User: The target is the hydrogenase maturation nickel metallochaperone HypA, from Actinomycetes.

Target sequence: MTEHHRTAHPAPHVDGNALAGPLAELFAFDVTDAVARCGSCGTADVVARAMVYRSAVGTVVRCPACDDVLATLVESDDRIWFSMRGMSAIEVRRR

Starting binder sequence: SKKKMLKIFIKMLEELKEEIEYAKKKKKENPDEPDNEDARTVLKMLKADYEELEKMIKKLEAEL

Backbone model:
Amino acid sequence: MTEHHRTAHPAPHVDGNALAGPLAELFAFDVTDAVARCGSCGTADVVARAMVYRSAVGTVVRCPACDDVLATLVESDDRIWFSMRGMSAIEVRRR
Amino acid sequence: SKKKMLKIFIKMLEELKEEIEYAKKKKKENPDEPDNEDARTVLKMLKADYEELEKMIKKLEAEL
């Protein structure tokens, strides 16, 4: 059975667990366990389930439901630019 | 204060411009990397962030 998803992005991807290392410098918690709400379609899911696409320029994080961009990450030697403009909310569970 | 916030946003805009130029340089430095949507998407999103921050700066300036 084939379900229709947005498949306009042919590049290989990994799941959002790939963000744990890069984002460990930015957050006191593991962001991949957080829930993000997509600003485009409203789907709320754990960041670990997001679709992550890497390139020489940087990293794109996409919504698994609608394929819209949730976030981008650009890393340089002295700076990390993490844009989350595609996320309307983030929920972090306290321990 | 609005003036202090404006200075912070202007500094952020300058830093974001530097990140955009750095990303463009990295793309040029990897000419053999297959052209792909992801590199273009990163640059598109950086430029969108730049435009939004510029809009916020103009709004804040108008309130002074």
């Amino acid at each position: 059975m084939t379900e229709h998803h947005r498949t306009a992005h042919p590049a290989p991807h990994v799941d959002g667990n790939a963000l744990a290392g890069p984002l460990a410098e930015l957050f006191a918690f593991d962001v991949t366990d957080a829930v993000a709400r997509c600003g485009s379609c409203g789907t709320a899911d754990v960041v670990a389930r997001a679709m992550v696409y890497r390139s020489a320029v940087g990293t794109v994080v996409r919504c698994p439901a609608c394929d819209d961009v949730l976030a981008t990450l650009v890393e340089s030697d002295d700076r990390i630019w993490f844009s989350m403009r595609g996320m309307s909310a983030i929920e972090v569970r306290r321990r | 204060s609005k003036k202090k916030m404006l200075k912070i946003f202007i500094k952020m805009l300058e830093e974001l411009k530097e990140e955009i130029e750095y990303a463009k340089k990295k793309k040029k430095e990897n000419p053999d990397e297959p052209d792909n949507e992801d590199a273009r998407t990163v640059l598109k999103m950086l430029k969108a962030d730049y435009e939004e921050l510029e809009k916020m700066i103009k709004k804040l300036e108008a309130e002074l």

All structures and binding effects here are computed predictions, not measurements.

What does L to M at position 16, in the binder's first helix, do?

Advisor: The design ranks about the same, so the start remains the incumbent. Neither version has a reliably placed binder, leaving no contacts to interpret.

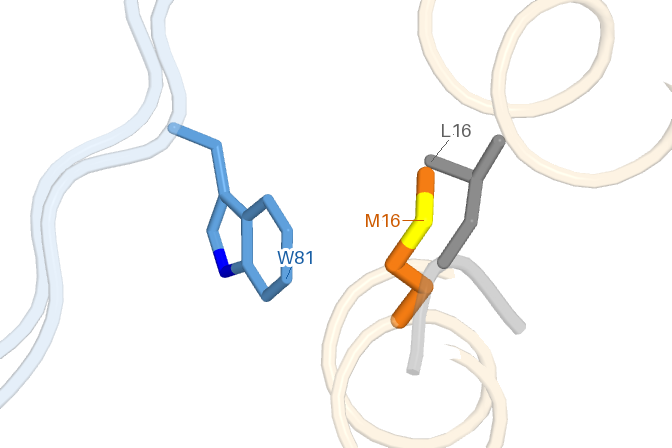
L to M at position 16 near target W81, with the old side chain gray, the new one orange and target residues blue. Only one of the repeated predictions is pictured each time, with dashes for its possible hydrogen bonds; the text counts only contacts that most of the models share.

User: What about K to R at position 26, K to L at position 27 and L to P at position 43?

Advisor: Together they are predicted to be harmless, but are not kept. Proline usually disrupts helices, and with the pose still uncertain, this is little evidence that the second helix tolerates it.

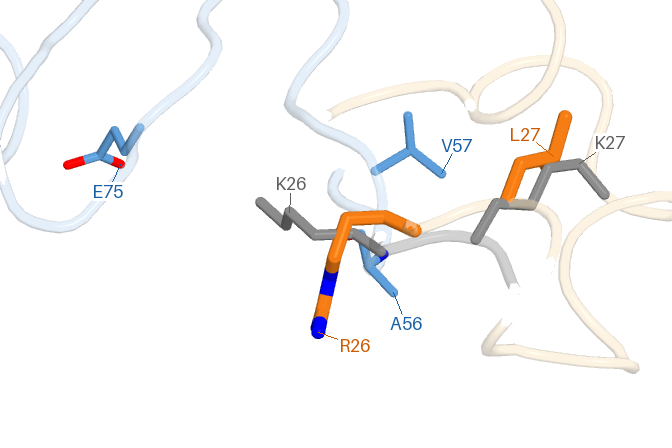
The replacements at positions 26 and 27, with target A56, V57 and E75.

User: And D to F at position 38, A to I at position 39 and T to E at position 41?

Advisor: This design ranks worse and is dropped. All three lie in the second helix, but without a dependable pose, contacts cannot explain the decline.

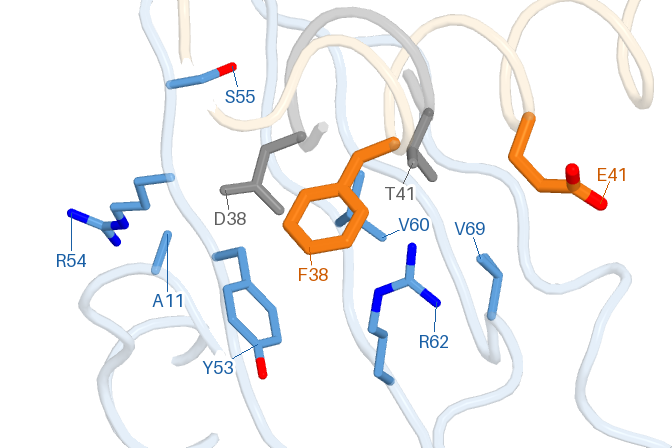
The replacements at positions 38 and 41, with target residues including Y53, V60 and R62.

User: How does D to N at position 35, in the loop between the helices, fare?

Advisor: It is predicted to be helpful and gives a new incumbent. The binder now has a credible pose, with N35 resting against target R54 and S55 and hydrogen bonding to the R54 backbone. Trading a charge for an amide, which can donate hydrogen bonds, may help seat the loop.

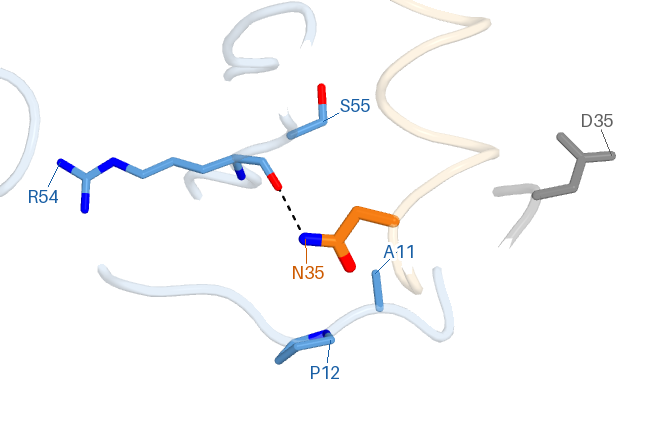
D to N at position 35 by target R54 and S55, with the old binder laid onto the new pose.

User: What follows from L to N at position 16, K to M at position 27 and M to N at position 45?

Advisor: The design is expected to be a stronger binder, and all three carry forward. Positions 16 and 27 still touch target W81 and V57, respectively. M45 lies against target V69 and T72, whereas N45 keeps T72 and hydrogen bonds to it and S83. Binder Y22 also gains target V74 and E75, though N35 loses its backbone bond. An amide plausibly suits those target hydroxyls, but no replacement can be credited alone.

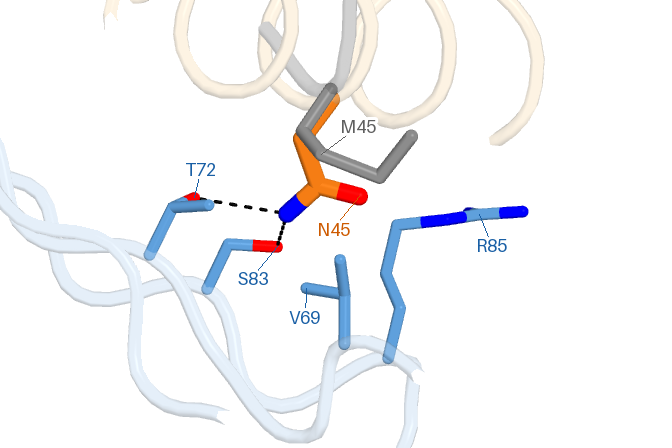
M to N at position 45, with target V69, T72, S83 and R85.

User: What about D to M at position 49, in the second helix?

Advisor: That is predicted to be harmful, so D49 stays. Aspartate hydrogen bonds to target W81 and S83 and forms a salt bridge with R85. Methionine instead lies against G58, V60, T72 and V74 in a shifted pose, and binder E18 loses its bridge to target R79. The polar network appears to hold the helix in place.

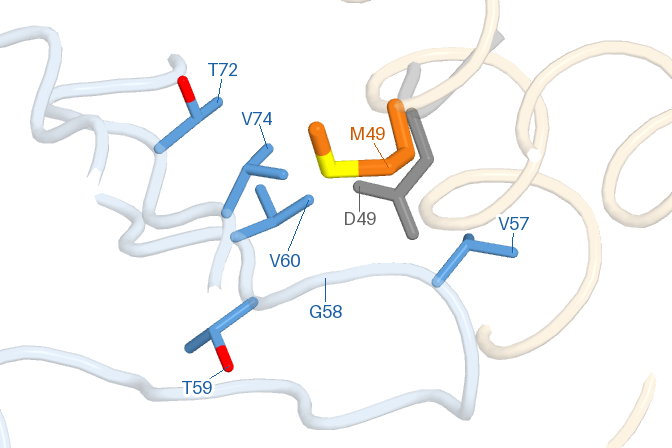
D to M at position 49 by target G58, V60, T72 and V74, with the old binder laid onto the new pose.

User: And K to M at position 26, M to L at position 27 and A to G at position 39?

Advisor: A weaker binder is expected, and the incumbent stands. L27 still meets target V57, but M26 and G39 only graze it, and binder Y22 loses V74 and its E75 backbone bond. Looser packing, or glycine destabilizing the second helix, could be responsible, though the effects are not separated.

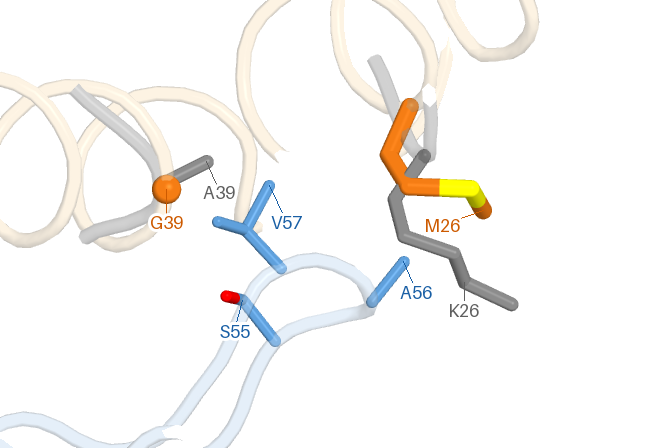
The replacements at positions 26 and 39, with target S55, A56 and V57.

User: How about E to T at position 19, in the first helix?

Advisor: The design ranks better and becomes the incumbent. Glutamate hydrogen bonds to target S76 and pairs with R79. Threonine gives up both, keeps contact with W81 and adds V74, while binder N35 regains its backbone bond. A compact side chain with a methyl group seems to suit this nonpolar patch better.

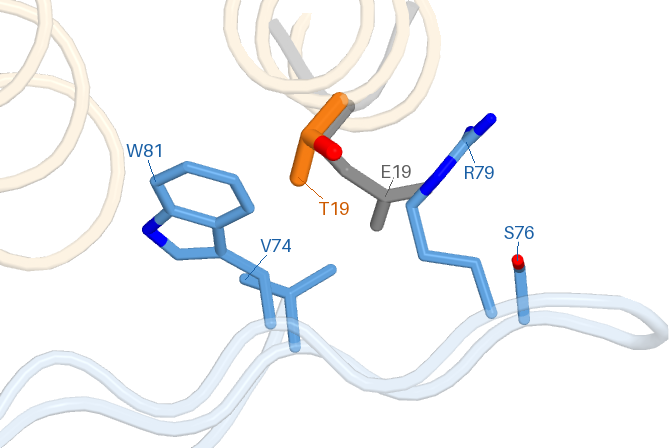
E to T at position 19, with target V74, S76, R79 and W81.

User: What does K to L at position 26 do?

Advisor: It is predicted to be harmless, with no gain, so K26 stays. Lysine touches target A56 and V57, and leucine only V57. The charge appears dispensable here.

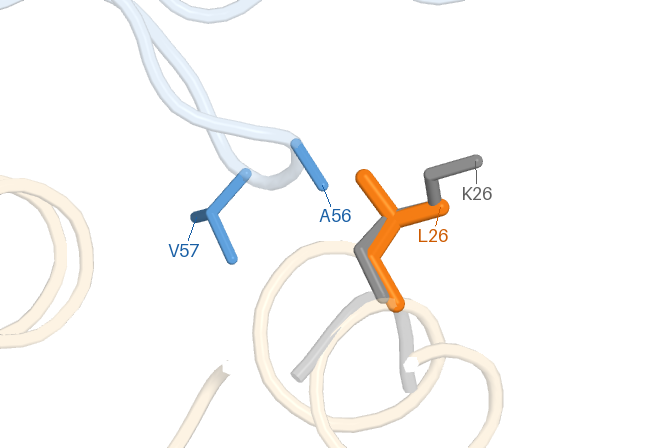
K to L at position 26, with target A56 and V57.

User: And V to I at position 42, in the second helix?

Advisor: The ranking is essentially unchanged, and V42 remains. Isoleucine extends valine's contacts with target V57 and G58 to T59, V60 and T72. However, binder M27 loses V57 and D38 trades Y53 for V60, so gains and losses may cancel.

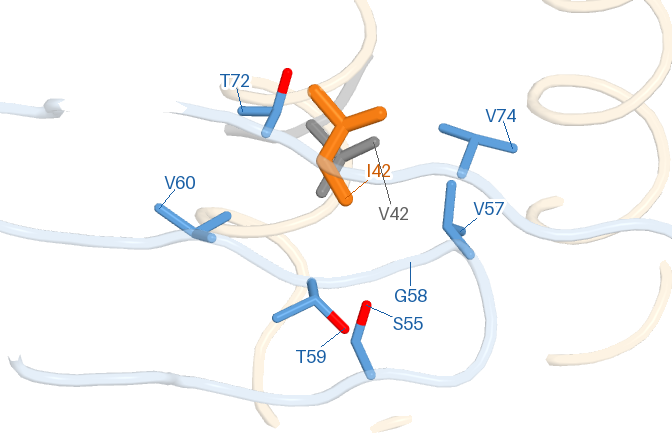
V to I at position 42, with target residues including V57, G58, T59, V60 and T72.

User: What happens with A to E at position 48, further along that helix?

Advisor: This design is expected to be a stronger binder and takes over as incumbent. Alanine merely touches target R85, while glutamate forms a salt bridge with it, a likely source of the gain. Binder E33 also moves from target S55 to V57, and N35 again loses its backbone bond.

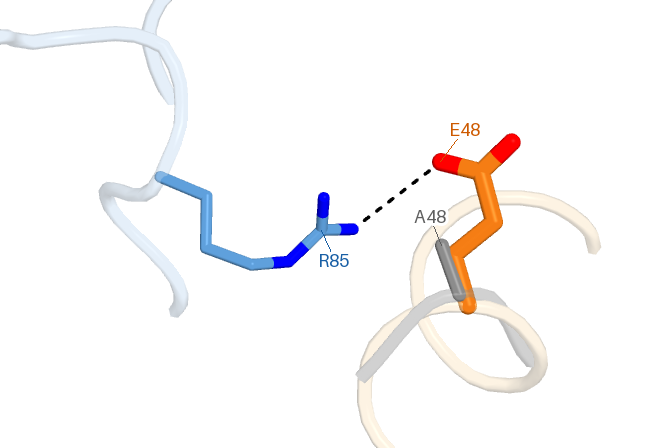
A to E at position 48, with target R85.

User: How does N to Y at position 36, in the loop, compare?

Advisor: It ranks level with the incumbent and is not adopted. Asparagine only brushes target S55, and tyrosine finds no lasting partner, suggesting that this position contributes little.

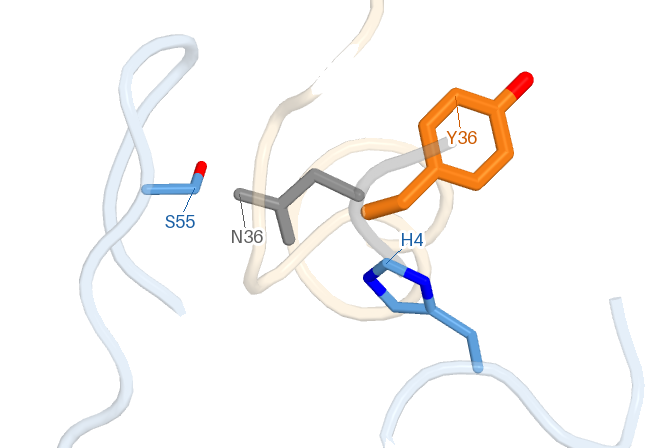
N to Y at position 36, with target H4 and S55.

User: What about E to R at position 48?

Advisor: The replacement is predicted to be harmful, so E48 stays. The salt bridge to target R85 gives way to a backbone hydrogen bond, and like charges now sit close together. Alongside the alanine result, this suggests a preference for negative charge.

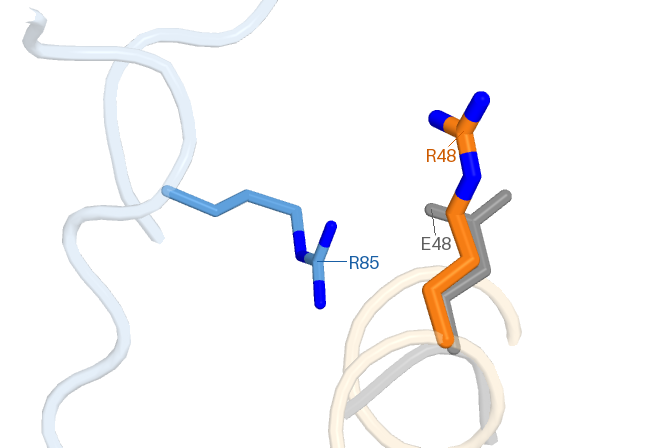
E to R at position 48, with target R85.

User: And E to N at position 18, in the first helix?

Advisor: It is predicted to be harmless, and the incumbent keeps E18. Asparagine still touches target R79 but loses the salt bridge, which therefore seems to add little.

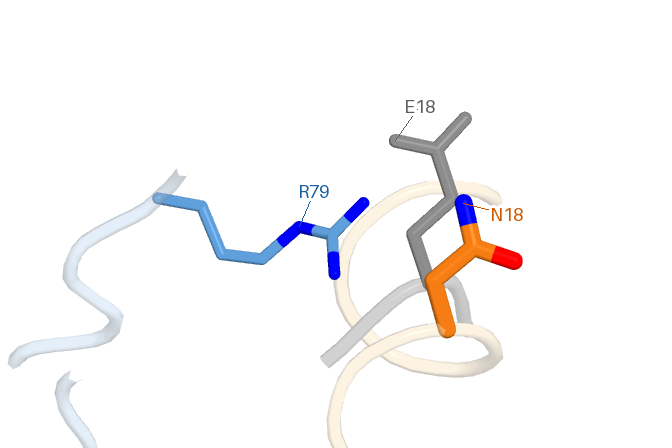
E to N at position 18, with target R79.

User: What does D to Q at position 49 do?

Advisor: The design ranks worse and is set aside. Glutamine keeps the hydrogen bonds to target W81 and S83 but loses the R85 salt bridge. Binder N45 also loses its bonds to R85, and a new bridge from binder E52 apparently fails to compensate. Since methionine also ranks worse, aspartate's charge, short reach or both probably matter.

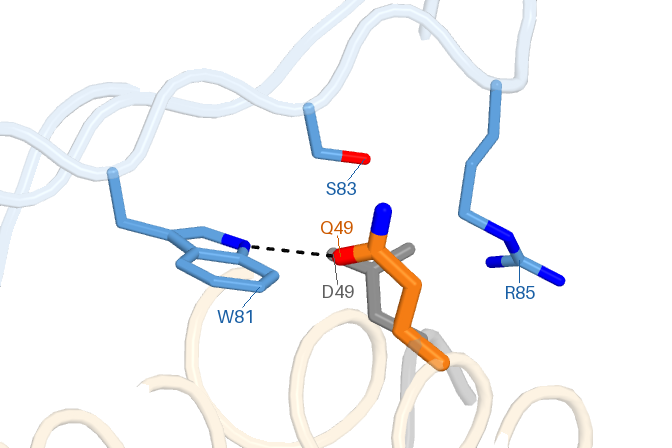
D to Q at position 49, with target W81, S83 and R85.

User: How about E to D at position 33, in the loop?

Advisor: It ranks about the same, so E33 stays. Glutamate hydrogen bonds to the backbone of target A56 and V57, while the shorter aspartate reaches only A56. Binder N35 regains its bond to R54, perhaps offsetting that loss.

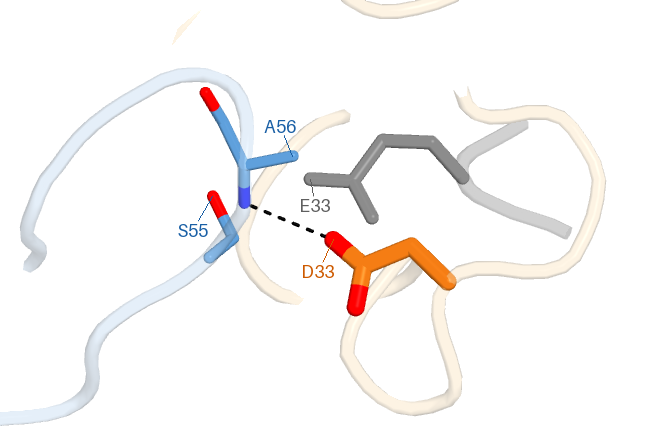
E to D at position 33 by target S55 and A56, with the old binder laid onto the new pose.

User: Which design is best overall, and what does this target want?

Advisor: The best carries N16, T19, M27, N35, N45 and E48. It ranks far better than the start and has a confidently predicted interface.

Its sequence is: SKKKMLKIFIKMLEENKETIEYAKKKMKENPDEPNNEDARTVLKNLKEDYEELEKMIKKLEAEL

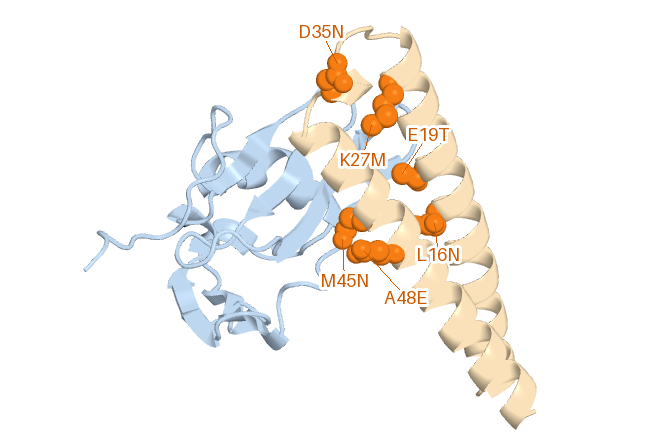
The final complex, with the target pale blue, the binder pale orange and side chains that differ from the start as orange spheres.

The predictions favor a polar cluster on the binder's second helix: aspartate at 49 facing target W81, S83 and R85, and glutamate at 48 pairing with R85. N45 links to T72, S83 and R85, though it is never tested alone.

Beside this, they favor compact threonine at 19, which joins binder Y22, L46 and L53 over the target's V74 and W81 patch. Binder K26, M27, A39 and V42 cover target V57, with leucine tolerated at 26 and isoleucine at 42. In the loop, either acid serves at 33, and asparagine is preferred to aspartate at 35, although its backbone bond is absent from the best design.

They argue against arginine at 48, methionine or glutamine at 49, and glutamate at 19. Extra bulk at 36 or 42 brings no predicted gain, and salt bridges appear to matter at target R85 more than at R79.